# Side-chain replacements in a minibinder against Leptospira Cas2

The site on the CRISPR-associated endoribonuclease Cas2 from Leptospira poses a problem of mixed chemistry. Its largely helical surface sets aromatic and aliphatic side chains among charged and polar ones, so a binder has to cover nonpolar patches while leaving polar groups with partners or access to water.

Target sequence: MKNFIEILVCYDIESNRIRKKVSDMLKDFGLVSIQKSVYWGWVIPAEKKAILHNIHNKYDLQISDRVLVMDVNLASNAKSILIGYSDIELKRFEDDVQLVI

Starting binder, 85 residues: MTKLDINLPPGTSAVYKKDGEVVIAKKGKNKKGEIVFEVPDGADEFIIRYPKKVKEVDKEKVKKQIKDVEVEFDDQVLTITKLPQ

Structure prediction before any mutation:
């Protein structure tokens, strides 16, 4: 049974200290940076809930700070929808694709 | 608070469920300085996600550390329930 969700986490956070804390938290869940302030990867539903809880409650985000968390189907279509990514970078998405049966 | 001392390869993460919320589990250290997960008092469920390369987990080691829990491992996910309240 498939338990994993492909997610994208994007943020625009003014504080360097908070930005580092957020990026470190995302890396702890195995998400990888694919662009500046953009993280991607596969998590289980409980991990997605914990990420959202942490962002809502554990950081002193300023009124102008923004965080977006969304489910995506990026890896299965990476070559057709990503621009400016090298063949090596695009291969990373192919190696992590989860097959639906 | 209980510290759960199990194998923690790089890429392992953990969360717990308490009072309807799912919260990132903190890592602590045992007396040998080894990394352990901290299980807060009153947690309902503890969930550990392992890297793809991990195929098995020693469930009996978990049961020895936390009395009367139920432990399930399936497809990278270790779930610990019936935690002492």

Every structure and binding outcome here comes from computation rather than experiment. Each mutant is compared with its parent, the best design up to that point, and all replacements are in the binder.

## V15→A and Q76→K

Binder V15, on strand 2, rests against target F29, A46 and A50, while loop residue Q76 touches target F4. Together, the replacements are predicted to be strongly affinity-reducing. No reliable binding pose emerges. Alanine may leave a cavity, although its effect cannot be separated from that of the new charge.

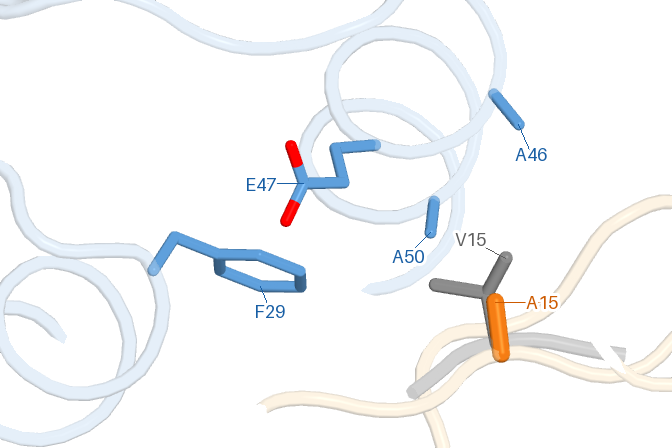
V15→A overlaid on the parent's pose, with the old side chain gray, the new one orange, and target F29, A46, E47 and A50 blue. In every panel, a dashed line is a polar contact in that particular model; the discussion ignores those that don't recur across predictions.

## I24→V and R49→F

Binder I24, on strand 3, contacts target M25, F29, A50 and N54. Binder R49, on strand 6, lies against target F4, I44 and E47, forming a salt bridge with E47 and a hydrogen bond to the F29 backbone. Under these replacements, predicted affinity goes down sharply. The binder's placement becomes uncertain. Valine offers less nonpolar surface and phenylalanine cannot make arginine's polar bonds, so either could contribute.

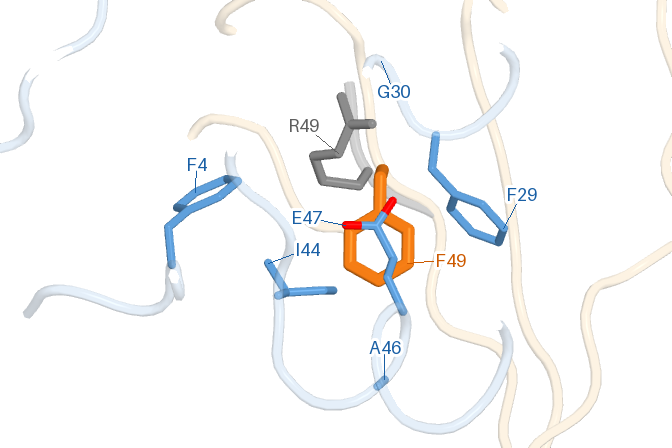
R49→F overlaid on the parent's pose, near target F4, F29, I44 and E47.

## Y50→L

Binder Y50 sits in a loop and makes no consistent target contact. If leucine takes its place, binding is expected to fall steeply. L50 touches target I101, but binder E21 loses its hydrogen bond to target H53, and binder R49 leaves target I44. The tyrosine may help position the binding face indirectly.

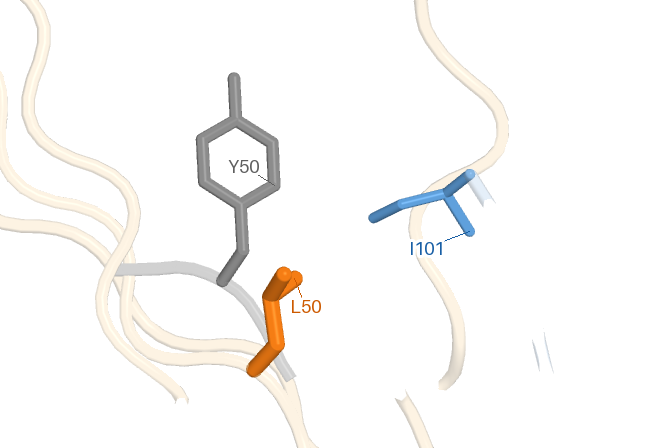
Y50→L beside target I101.

## S13→Y and I24→M

Binder S13, on strand 2, touches target F29 and hydrogen-bonds to target E47, while binder I24 covers the patch around target M25 and F29. If we introduce tyrosine and methionine, we see much looser predicted binding. The complex has no well-defined arrangement. Tyrosine may be too bulky for serine's place, or flexible methionine may fit less well than branched isoleucine.

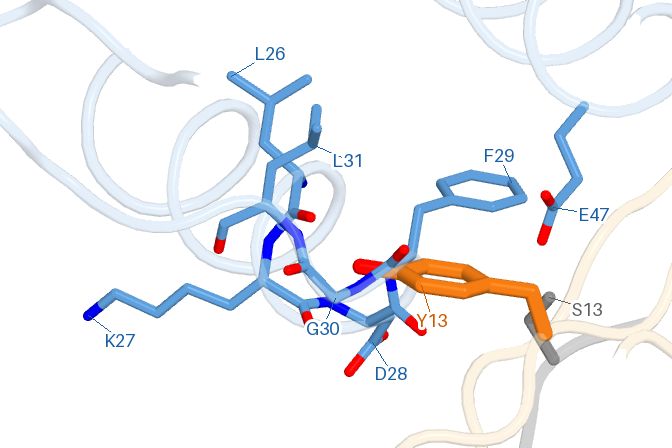
S13→Y overlaid on the parent's pose, near target D28, F29 and E47.

## R49→W

Binder R49 links the target's E47 carboxylate and F29 backbone. Against Cas2, tryptophan here makes for a far worse predicted binder. No dependable pose is found. The indole retains a hydrogen-bond donor but is neutral, broad and rigid, which suggests that charge, shape or both matter.

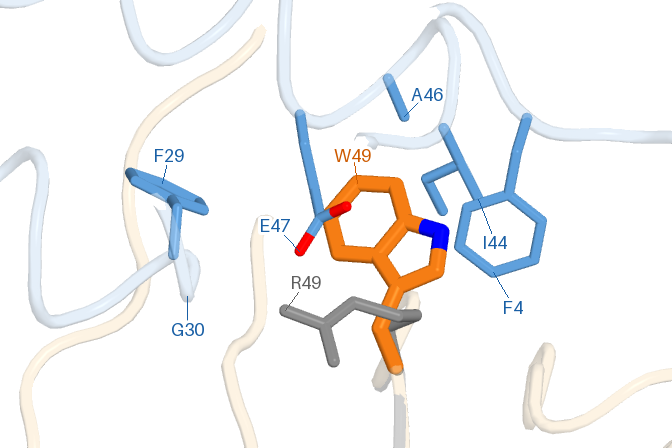
R49→W overlaid on the parent's pose, near target F4, F29, I44 and E47.

## R49→M

Besides its polar bonds, binder R49 makes contact with the target's nonpolar F4 and I44. With methionine here, computed affinity is greatly decreased relative to the parent. The bound geometry is again unresolved. Because methionine is slender and flexible, crowding is an unlikely common explanation, and loss of the charged guanidinium group better fits both this mutant and the tryptophan one.

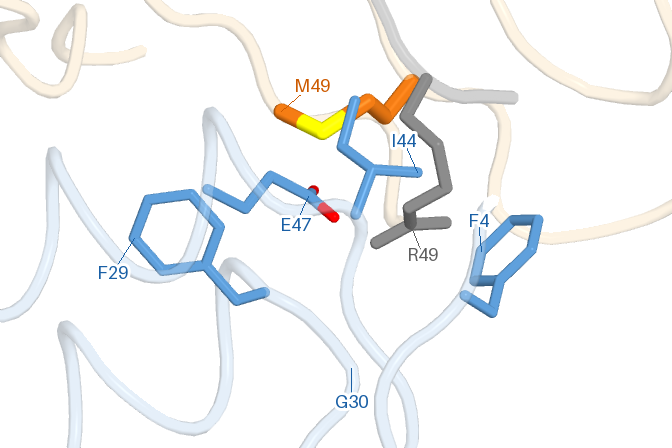
R49→M overlaid on the parent's pose, near target F4, F29, I44 and E47.

## E21→Q and V22→A

On binder strand 3, E21 touches and hydrogen-bonds to target H53, and V22 meets target A46 and K49. The pair is modelled as an affinity-reducing change. Q21 only grazes target H53, while A22 contacts target A46, K49 and A50.

Elsewhere, binder S13 trades its hydrogen bond with target E47 for one to the target's D28 backbone. Binder R49 leaves target F4 and I44, and binder R49 and D74 gain hydrogen bonds to the target backbone at W42 and M1, respectively. The binder appears to shift into a less favorable fit despite these new bonds.

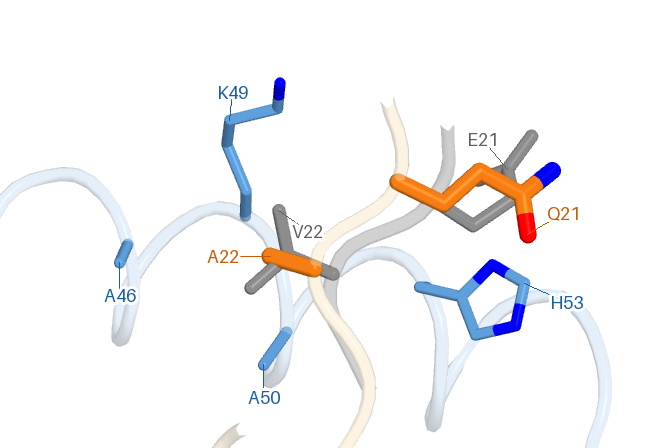
E21→Q and V22→A with target A46, K49, A50 and H53.

## R49→M and K52→Y

Binder R49 pairs with target E47, whereas loop residue K52 has no regular partner on the target. Under the double replacement, predicted affinity drops far below the parent's. The binder cannot be placed with confidence. R49→M alone produces a large loss, and the tyrosine evidently does not rescue it.

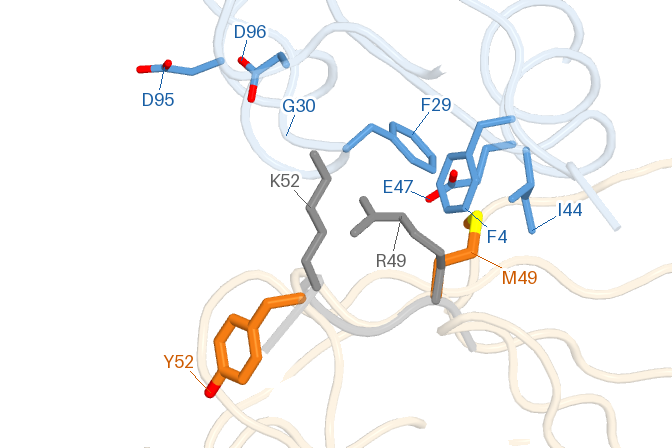
R49→M and K52→Y overlaid on the parent's pose, near target F4, F29, E47, D95 and D96.

## E21→I and I24→H

Binder E21 hydrogen-bonds to target H53, and binder I24 sits among target M25, F29, A50 and N54. If both replacements are applied, binding is predicted to go down markedly. I21 still touches target H53 but cannot hydrogen-bond to it. H24 contacts target D28 and F29, hydrogen-bonding to D28 while giving up M25, A50 and N54. Binder V23 also loses target H53, and binder R49 loses target I44. The new polar bond probably cannot repay these losses.

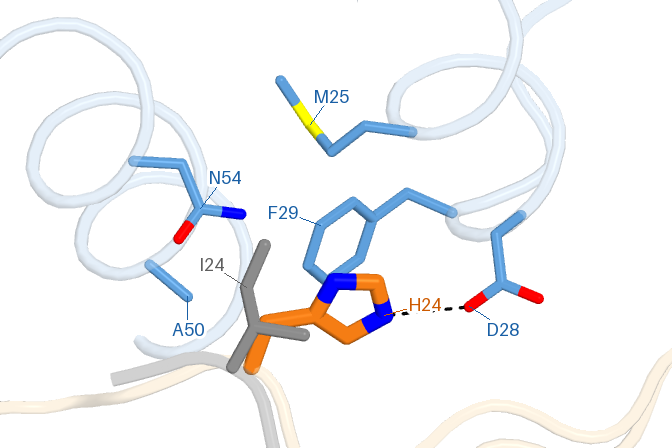
I24→H with target M25, D28, F29, A50 and N54.

## S13→R and R49→L

Binder S13 and R49 both engage the carboxylate of target E47. If we introduce arginine and leucine, respectively, the prediction is much looser binding. No credible pose results. An arginine at position 13 apparently cannot stand in for the one removed from position 49, and it may itself crowd the interface.

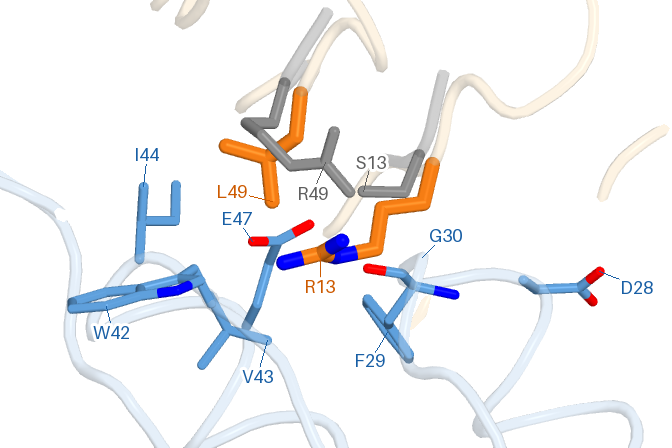
S13→R and R49→L overlaid on the parent's pose, near target D28, F29, I44 and E47.

## V23→H

Binder V23, on strand 3, leans against target H53. Histidine here makes for a better predicted binder. H23 keeps that contact and adds a hydrogen bond to the same residue. The likely advantage is that an imidazole ring offers both a packing surface and a polar partner for the target's histidine. This mutant becomes the parent.

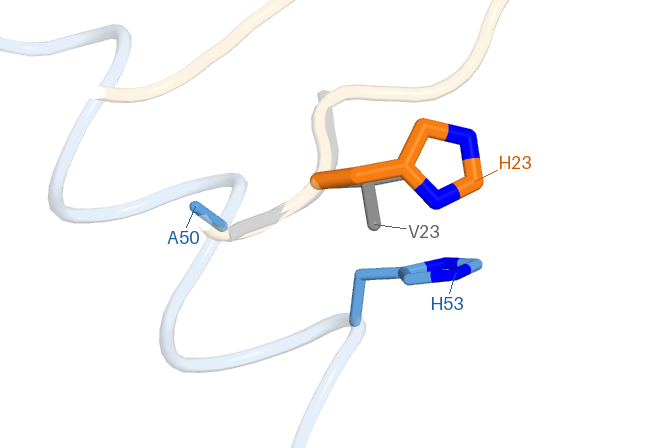
V23→H with target A50 and H53.

## Q76→I

Binder Q76 lies in a loop and touches target F4 in the starting design. With isoleucine here, modelled affinity is greatly decreased relative to the parent. The pose is too uncertain for contacts to explain the loss. A β-branched side chain may suit this loop poorly, even beside an aromatic partner.

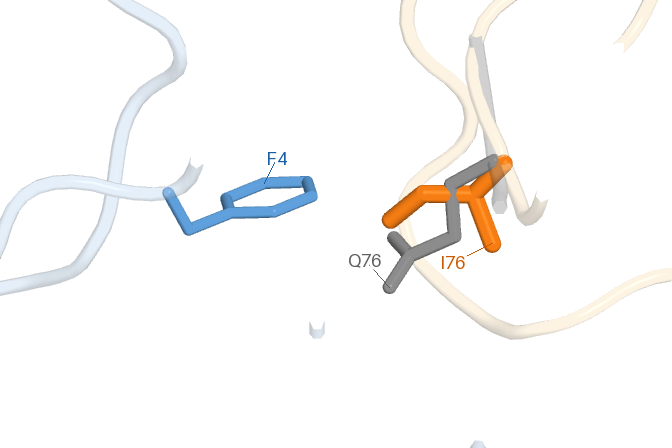
Q76→I overlaid on the parent's pose, beside target F4.

## I6→N and E56→K

Binder I6 and E56 are loop residues without lasting target contacts. Their joint replacement is predicted to be affinity-reducing. Neither new side chain engages the target, although binder V77 gains contact with target K2 and binder D75 loses a hydrogen bond to that residue's backbone. These changes do not clearly explain the result.

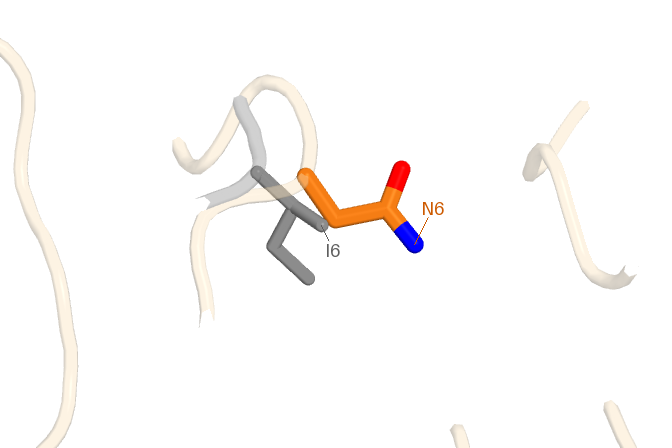
I6→N, with no target residue close enough to be drawn.

## K55→L

Binder K55 is another loop residue with no persistent target contact. Under K55→L, predicted affinity holds about steady. Leucine finds no partner either, and the bond from binder D75 to the backbone of target K2 disappears, suggesting that this bond contributes little. The replacement is not carried forward.

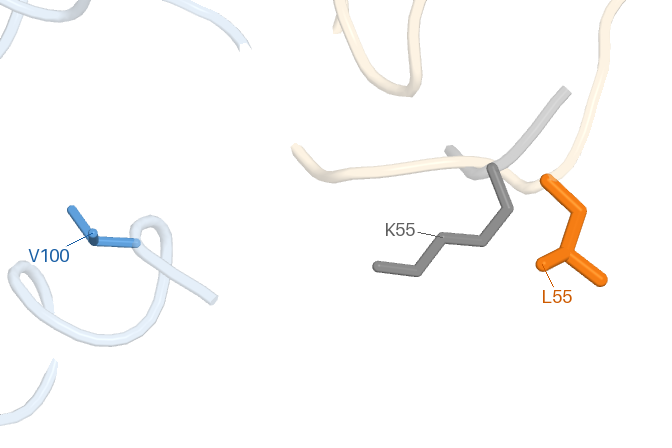
K55→L near target V100.

## V15→G and K55→E

In the current parent, binder V15 is surrounded by target F29, A46, E47 and A50, while binder K55 remains unengaged. If glycine and glutamate are substituted, binding is expected to weaken greatly. No trustworthy pose remains. Glycine removes the packing side chain and may destabilize the strand, although the charge reversal could also contribute.

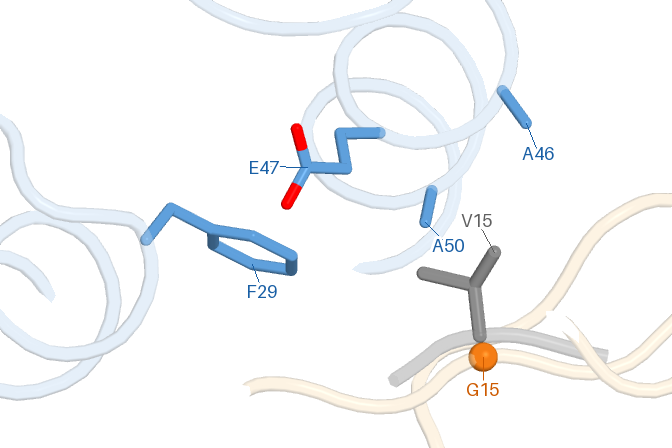
V15→G overlaid on the parent's pose, near target F29, A46, E47 and A50.

## V15→A and H23→Q

Binder V15 fills the space by target F29, A46, E47 and A50, and binder H23 touches and hydrogen-bonds to target H53. If we introduce alanine and glutamine, we see far looser computed binding. The binder's position is unresolved. Every mutant that shortens V15 fares badly, consistent with a need for its bulk, though each carries a second replacement.

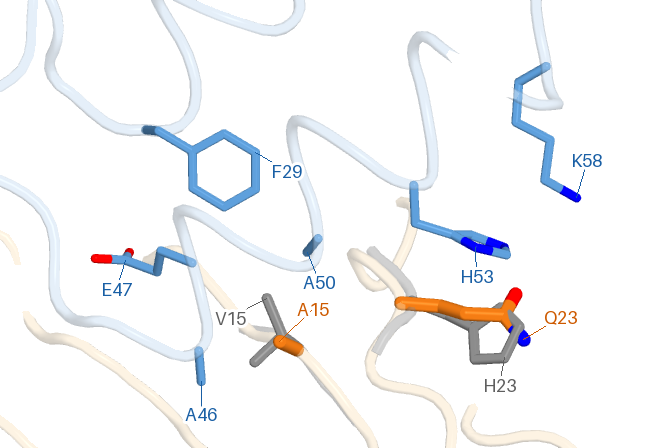
V15→A and H23→Q overlaid on the parent's pose, near target F29, A46, A50 and H53.

## V22→F and E56→K

Binder V22 now lies over target A46, K49 and A50, while binder E56 has no stable target contact. Against Cas2, this pair makes for a better predicted binder. F22 contacts the same residues, K56 stays unengaged, and binder D75 loses its bond to the backbone of target K2. The larger ring plausibly covers the target's alanines and the aliphatic stem of its lysine more fully, but neither replacement is tested alone. Both are carried forward.

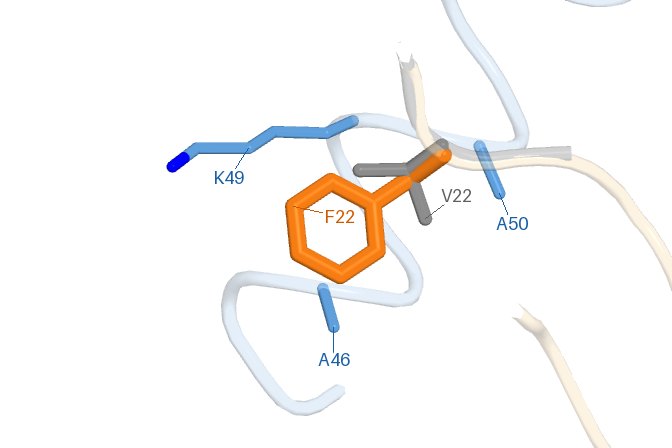
V22→F with target A46, K49 and A50.

## The design with V22→F, V23→H and E56→K

The best design overall combines these replacements and is predicted to bind better than the starting one, with a confidently modelled interface.

Final sequence: MTKLDINLPPGTSAVYKKDGEFHIAKKGKNKKGEIVFEVPDGADEFIIRYPKKVKKVDKEKVKKQIKDVEVEFDDQVLTITKLPQ

In this complex, binder H23 still rests against target H53, but their hydrogen bond is not evident, so its role is tentative. Binder K53 hydrogen-bonds to the backbone of target V100, and binder V77 contacts target F4 and I44.

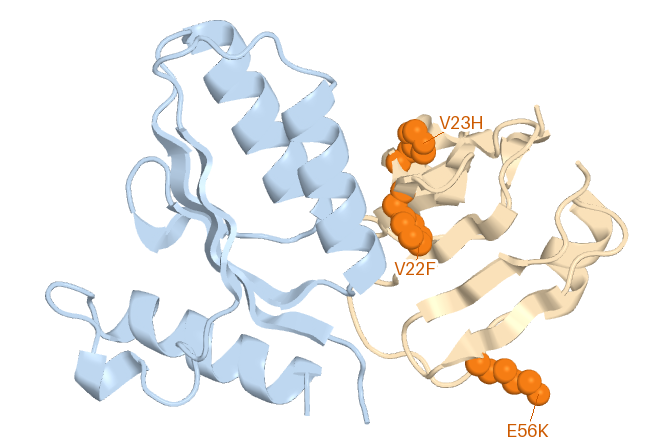
The final complex, with the target pale blue, the binder pale orange, and the side chains introduced by V22→F, V23→H and E56→K as orange spheres.

## What the predictions favor

The predictions favor a nonpolar core on the binder's strands, with branched V15 and I24 covering target F29 and A50. Beside it, they favor a small hydrogen-bonding residue at binder position 13 and arginine at 49, both directed at target E47. The case for arginine is firmest because it rests on single replacements. There appears to be room for larger side chains on binder strand 3: histidine at 23, joining E21 against target H53, and probably an aromatic ring at 22.

The changes to avoid are neutral hydrophobic residues at binder position 49 and, on the evidence of paired replacements only, a smaller residue at 15, a bulky one at 13, or the loss of E21 or I24. The binder's loops also call for care: leucine is tolerated at 55, but aliphatic replacements of Y50 and Q76 sharply weaken predicted binding even though those residues make little direct contact with the target.